# Side chains at the interface of a minibinder and a lipoyl-binding domain

The target is a lipoyl-binding domain-containing protein from Planctomycetia, possibly just one domain of it.

Target sequence: MFYELNGQPRDVNVLDRALEPREVTRTKADPSDPLQVAAPMPGLVVNVAVQAGDRVGRGQKLLTMEAMKMETTLYAELEGRIAELFVKPGTQVQTGELVLRMERIAEEASAPAK

Starting binder: SPSRRFEEFLLEELRQLLEFGRYLYELRRRRGEAAFRYYYPLFLEYARAFLRRMREMMREEYWRRQ

Co-folded model of the target and the binder:
């Protein structure tokens, strides 16, 4: 019993294009990992309001991008620390592409535990 | 008949909006209601922007046919 609707025909077409070097330069976020922040729509990164090492609170601005001919702001879904940035102003992104990765704050556990 | 450019542009923007909606749907399924609530206002802004552009383009098409 097989329920794959022709192997995800939309994704297959994208993968055909991704056989070129584009796949090497663009990493998709794991949607089940809230620490991997993805672009929810295609666009151009205009400004990055954080840098690696920064602590961010829930709802804090992370970056702005131009999509639908308007500036759109991405916000932190949860409190944490910026572990790694994958984009800079001028980066073109597609839906689902990883823009930054966070890590949970264990400030009390990491600092006082040792 | 409506311009091909007009229809292609609207369909492209509609596709982007629907992909955003599917992303939110998957996000809600995988990470729950709280994650959905953080992105839903952004989706609404995108939907409103799409509707404004559609109205503007339909108005331009109406005047062109006068």
């Amino acid at each position: 019993m097989f329920y794959e609707l022709n192997g995800q025909p939309r994704d297959v077409n994208v993968l055909d294009r991704a056989l070129e070097p584009r796949e090497v330069t663009r990493t998709k976020a794991d949607p089940s990992d809230p620490l991997q922040v993805a672009a929810p729509m295609p666009g151009l990164v205009v400004n990055v309001a954080v840098q690696a090492g920064d602590r961010v609170g829930r709802g804090q601005k992370l970056l702005t991008m131009e999509a639908m001919k308007m500036e759109t702001t991405l916000y932190a879904e949860l409190e944490g620390r910026i572990a790694e940035l994958f984009v800079k102003p001028g980066t073109q992104v597609q839906t689902g592409e990883l823009v930054l990765r966070m890590e949970r704050i264990a400030e009390e556990a990491s600092a006082p535990a040792k | 008949s409506p311009s091909r450019r007009f229809e292609e542009f609207l369909l492209e923007e509609l596709r982007q909006l629907l992909e955003f909606g599917r992303y939110l749907y998957e996000l809600r399924r995988r990470r729950g209601e709280a994650a959905f609530r953080y992105y839903y206002p952004l989706f609404l802004e995108y939907a409103r922007a799409f509707l404004r552009r559609m109205r503007e383009m339909m108005r331009e098409e109406y005047w062109r046919r006068q």

All structures and binding outcomes here are computer predictions, not measurements.

The 66-residue binder lays two helices against the target. On helix 1, E13 meets the target's M68, Q16 its P42, and F20 and Y23 the stretch from A38 to M41. Binder R30 and R31 reach the target loop beginning at P31, and R31 forms a salt bridge with target E77. On helix 2, Y38 lies near that same glutamate, L42 and Y46 touch target M41, and R53 rests against target K69.

Each candidate is made from, and compared with, the incumbent: the best design so far.

## 1. Positions 16 and 46

Q to E at position 16 with Y to V at position 46 is predicted to be neutral, so the starting design stays. Binder E16 keeps the contact with target P42. V46 gives up target A67 but retains M41 and M68 and adds M70, suggesting that a small hydrophobic group can serve among these methionines.

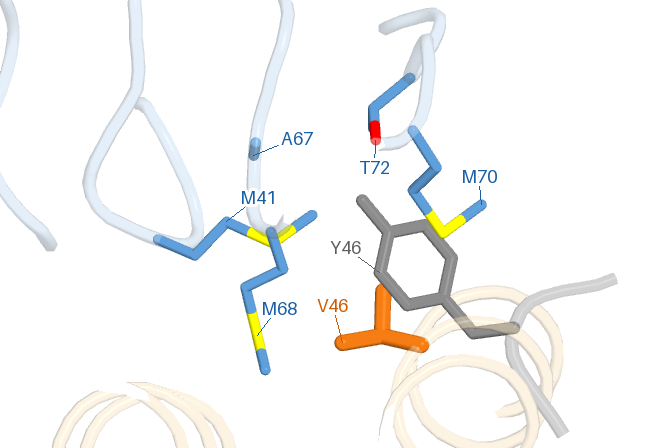
Y to V at position 46 near target M41, A67, M68 and M70, with the old side chain gray, the new one orange and target residues blue. Here and below, any dashes link polar atoms that lie close in one sampled model; the discussion ignores those that don't recur across predictions.

## 2. Position 30

With R to K at position 30, predicted affinity is essentially unchanged, and the incumbent remains. Both long, positive side chains lie against target P31 and S32, so arginine's guanidinium group seems unnecessary here.

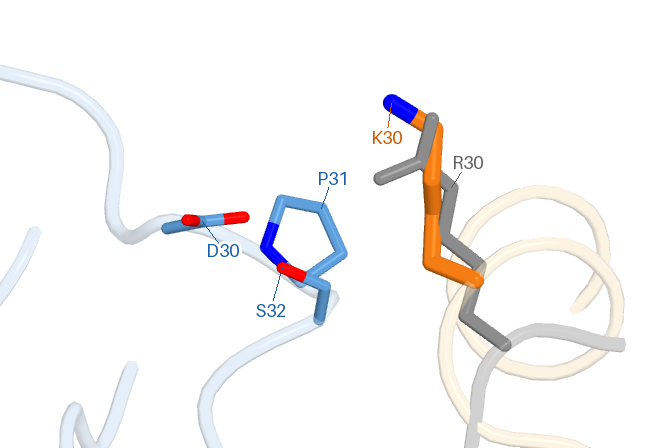
R to K at position 30, beside target D30, P31 and S32.

## 3. Positions 19, 31 and 42

E to L at position 19, R to K at position 31 and L to I at position 42 are together predicted to be deleterious and are dropped. The candidate cannot be placed reliably on the target. Binder E19 only grazed target T95, and L42 touched M41 and T72. R31 both hydrogen-bonded to the target's P31 backbone and paired with E77, which lysine may struggle to do at once, though any of the replacements could be responsible.

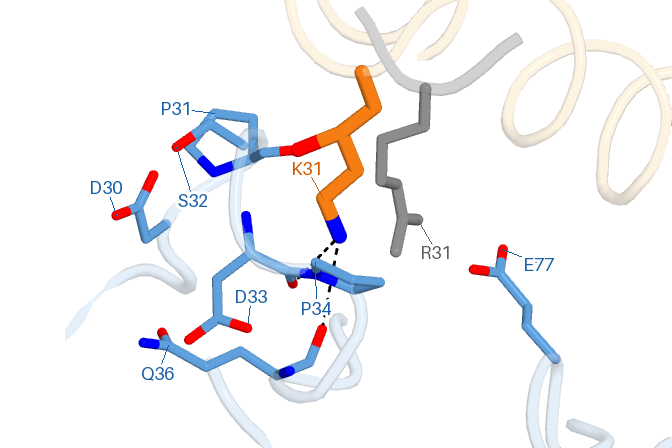
R to K at position 31, with the target's D30–P34 loop and E77.

## 4. Positions 23, 39 and 49

A candidate with Y to F at position 23, Y to W at position 39 and A to G at position 49 is predicted to bind more weakly and is discarded. Its placement is uncertain. Binder Y23, which lay against target A38 and P40, loses its hydroxyl. At the interface's fringe, position 39 grows bulkier and position 49 receives helix-loosening glycine. These effects cannot be separated.

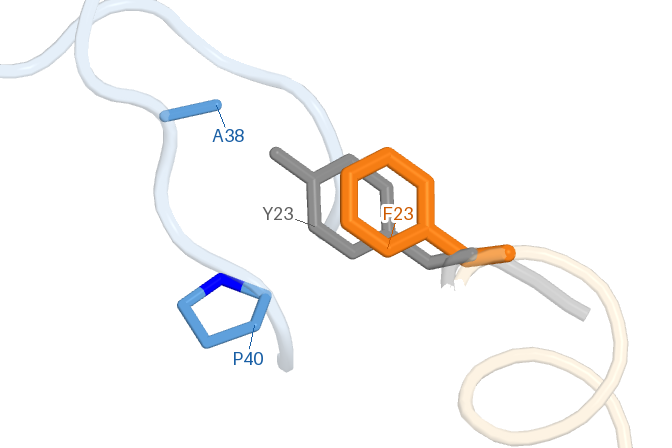
Y to F at position 23, overlaid on the earlier design's pose near target A38 and P40.

## 5. Positions 13 and 25

Predicted affinity is higher with E to Q at position 13 and Y to M at position 25, and this becomes the incumbent. Binder Q13 still touches target M68, where an uncharged amide may be a better neighbor than a carboxylate. Position 25 has no lasting target contact either way, and the contacts do not reveal which replacement helps.

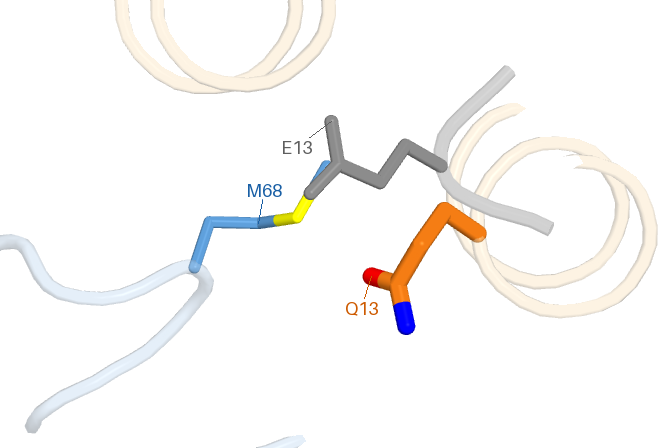
E to Q at position 13, next to target M68.

## 6. Position 31

R to L at position 31 is predicted to be strongly deleterious and is not kept. No dependable binding arrangement emerges. Leucine can offer neither the hydrogen bond to the target's P31 backbone nor the salt bridge to E77. This single replacement suggests that the binder's R31 is a polar anchor.

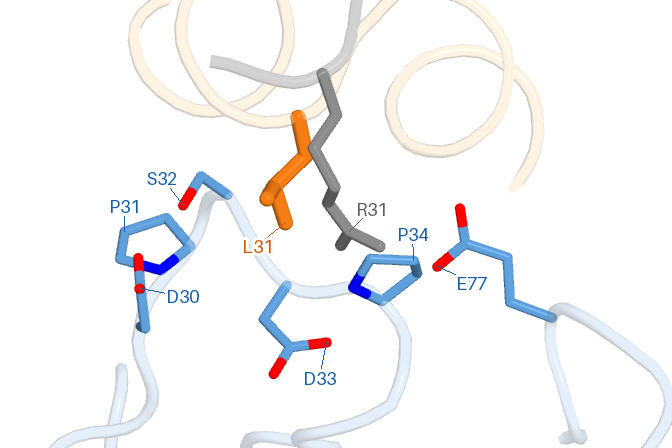
L replacing R at position 31, overlaid on the earlier pose beside target P31, S32, P34 and E77.

## 7. Position 38

After Y to H at position 38, the binder is predicted to bind more tightly and takes over as incumbent. Tyrosine hydrogen-bonded to the target's A76 backbone. Histidine bonds to the Y75 backbone instead, while still touching Y75 and E77. The smaller ring probably fits better where this target strand ends.

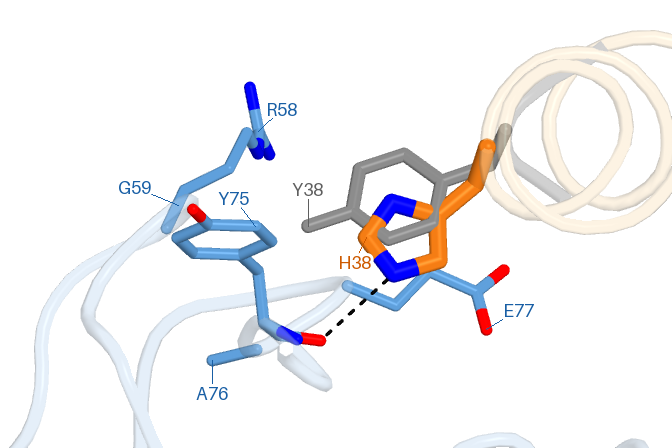
Y to H at position 38, near target Y75, A76 and E77.

## 8. Positions 26, 30 and 45

Combining E to A at position 26, R to M at position 30 and E to D at position 45 is predicted to make little difference, leaving the incumbent in place. Binder A26 loses target P31, while D45 settles against target M70. M30 preserves the contacts with target P31 and S32, so this position appears not to need a charge.

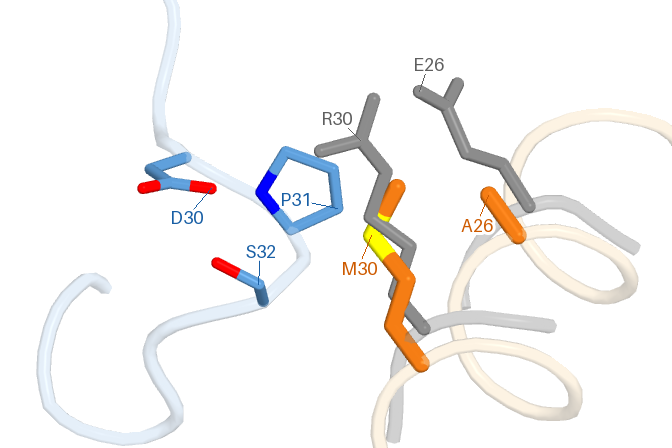
R to M at position 30 and E to A at position 26, by target P31 and S32.

## 9. Positions 42, 46 and 53

L to M at position 42, Y to V at position 46 and R to E at position 53 are predicted to be beneficial, and all carry forward. Binder L42 was only brushing the target, whereas flexible M42 nestles against its P40, T72 and L74. V46 retains target M41 and M68. At position 53, a like-charge encounter with target K69 becomes a salt bridge. Better packing and charge pairing may both contribute.

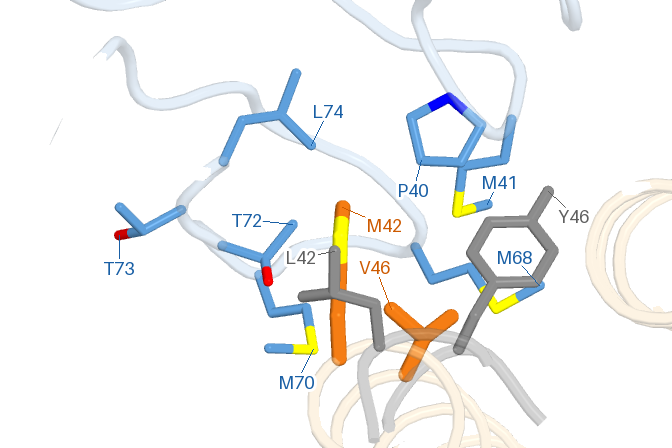
Y to V at position 46 and L to M at position 42, facing target P40, M41, M68, T72 and L74.

## 10. Positions 20, 26 and 50

With F to N at position 20, E to S at position 26 and F to W at position 50, predicted affinity is lower, and the incumbent stands. Binder F20 covered target P40 and M41, but small, polar N20 only skims that region. S26 loses target P31, and W50 gains a firmer contact with target M68. Lost hydrophobic cover at position 20 is a plausible, unisolated cause.

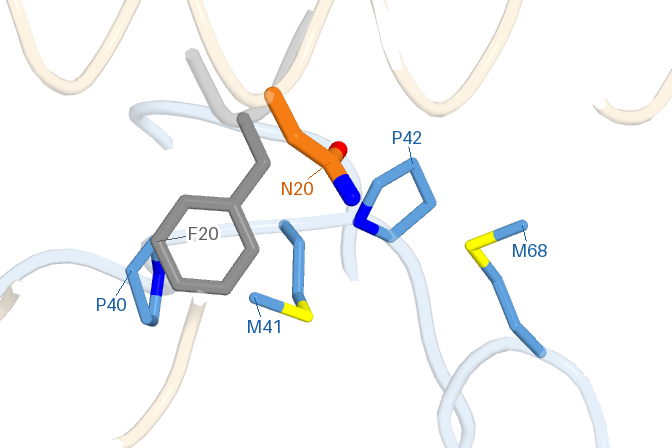
F to N at position 20, opposite target P40, M41, P42 and M68.

## 11. Positions 17, 27 and 35

The combination of L to M at position 17, L to A at position 27 and A to S at position 35 is predicted to bind more weakly and is set aside. Binder S35 gains a hydrogen bond to target E77, but A27 no longer reaches target P31, and M17 loses a marginal contact with M68. The new bond apparently cannot offset the losses.

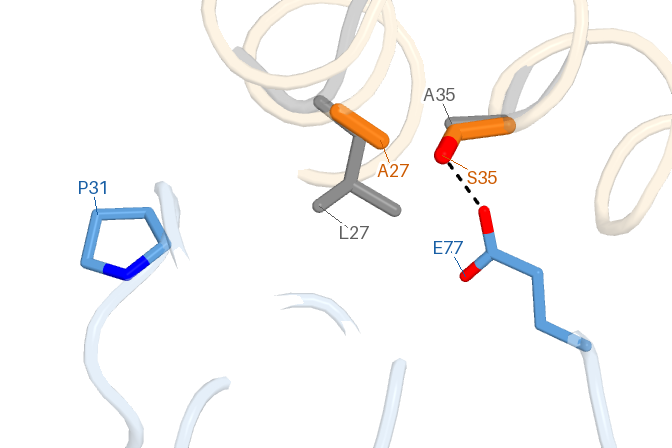
A to S at position 35 and L to A at position 27, with target E77 and P31.

## 12. Positions 4, 16 and 53

R to E at position 4, Q to E at position 16 and E to N at position 53 raise predicted affinity, giving a new incumbent. Binder position 4 stays clear of the target, and E16 still touches target P42. N53 trades the salt bridge with target K69 for a hydrogen bond to the M68 backbone. That trade may help, but the binder's overall charge also shifts, so the credit is uncertain.

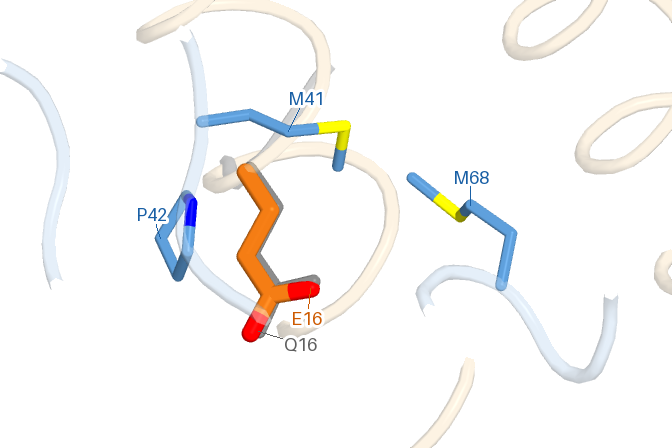
Q to E at position 16, near target M41, P42 and M68.

## 13. Positions 16 and 49

Predicted affinity is far lower with E to L at position 16 and A to G at position 49, so neither is retained. Binder L16 keeps target P42 and adds M68, while G49 nearly loses target M70. Glycine may also destabilize helix 2, although leucine could share the blame despite its added contact.

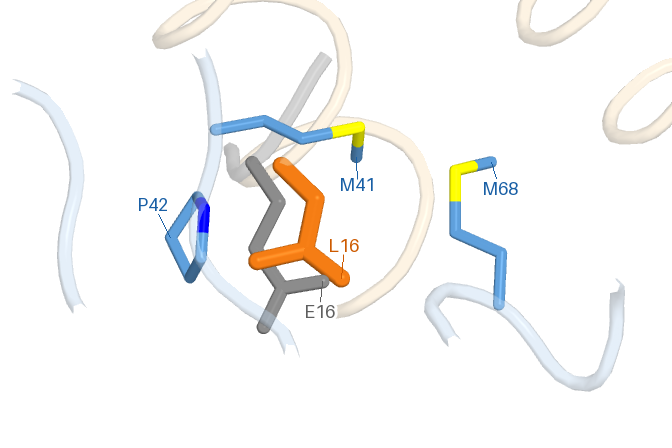
E to L at position 16, beside target M41, P42 and M68.

## 14. Position 42

M to I at position 42 is predicted to be deleterious, and methionine stays. Binder I42 loses target P40 and only brushes T72 and L74, while binder E45 loses its hydrogen bond to T72. Like leucine earlier, this branched side chain seems to lack methionine's flexible reach.

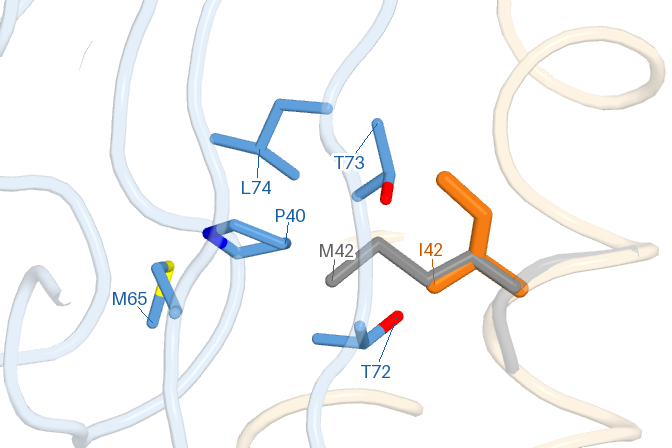
M to I at position 42, facing target P40, T72, T73 and L74.

## 15. Positions 11, 26 and 30

L to A at position 11, E to R at position 26 and R to K at position 30 are predicted to be neutral overall, and the incumbent holds. Binder position 11 stays off the interface, while R26 and K30 both touch target P31. Even a charge reversal is tolerated, suggesting that these contacts involve mainly the side chains' hydrocarbon stems.

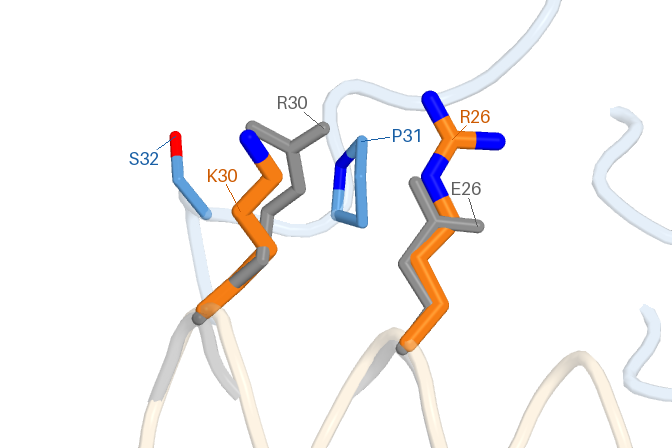
R to K at position 30 and E to R at position 26, near target P31 and S32.

## 16. Positions 20 and 35

Given F to W at position 20 and A to R at position 35, the binder is predicted to bind much more weakly, and the pair is dropped. No trustworthy placement results. Tryptophan may be too large where binder F20 met target P40 and M41. Alternatively, arginine may crowd the space near target E77, which binder R31 already engages.

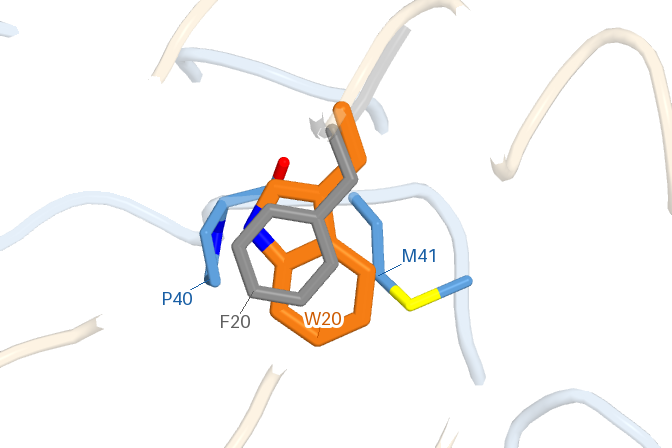
F to W at position 20, superimposed on the earlier pose by target P40 and M41.

## 17. Positions 16, 35 and 38

E to L at position 16, A to N at position 35 and H to R at position 38 sharply lower predicted affinity and go no further. The binder's position becomes uncertain. Arginine may fail to reproduce binder H38's hydrogen bond to the target's Y75 backbone, but the changes facing target P42 and E77 could matter too.

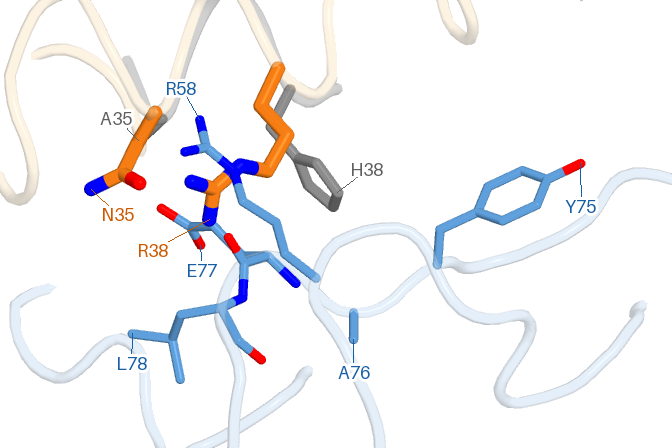
H to R at position 38 and A to N at position 35, overlaid on the earlier pose near target R58, Y75 and E77.

## 18. Position 49

A to L at position 49 is predicted to be severely deleterious, so alanine remains. Binder L49 still touches target M70, but binder E45 loses its hydrogen bond to target T72. The extra bulk probably holds helix 2 away from the target.

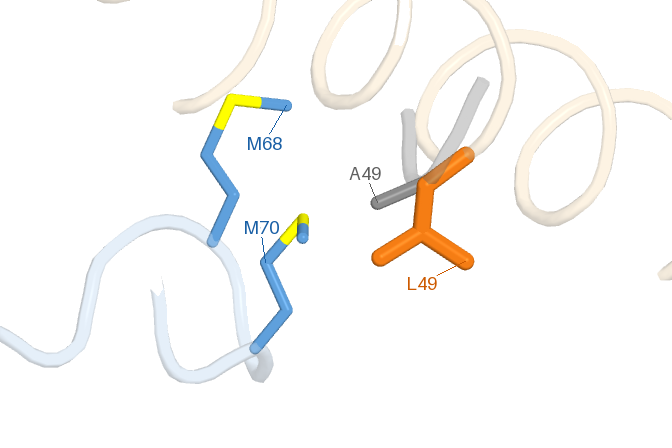
A to L at position 49, next to target M68 and M70.

## What the target wants from a binder

The best design is candidate 12, whose predicted affinity is far higher than the starting design's and whose interface is modelled with confidence.

Final binder: SPSERFEEFLLEQLRELLEFGRYLMELRRRRGEAAFRHYYPMFLEVARAFLRNMREMMREEYWRRQ

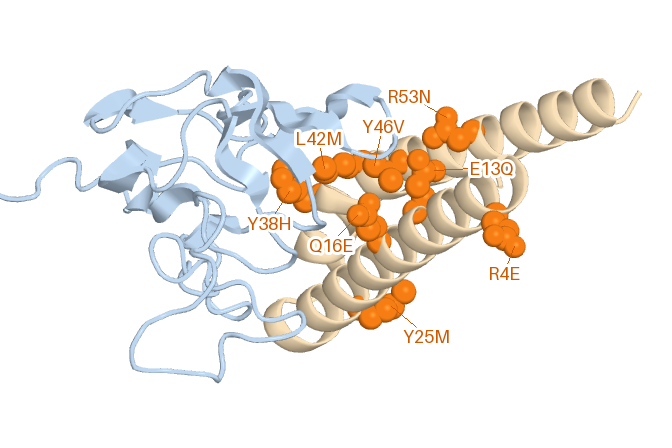
The final complex, with the target pale blue, the binder pale orange and side chains that differ from the start as orange spheres.

The predictions favor well-fitted hydrophobic groups over the target's P40, M41, M68, M70 and L74: binder F20, flexible M42, compact V46 and small A49, with Y23 alongside and L27 against target P31. Around these they favor precise polar contacts, with binder R31 linking the target's P31 backbone and E77, and H38 bonding to its Y75 backbone. Binder N53, bonded to the target's M68 backbone, and Q13, beside that residue, also belong to improved designs, though neither is tested alone. Positions 26 and 30 appear permissive.

The clearest things to avoid, according to the predictions, are leucine at binder positions 31 or 49 and isoleucine at 42. Glycine at 49, leucine at 16 and replacements of F20 or A35 are also suspect, but occur only alongside other changes.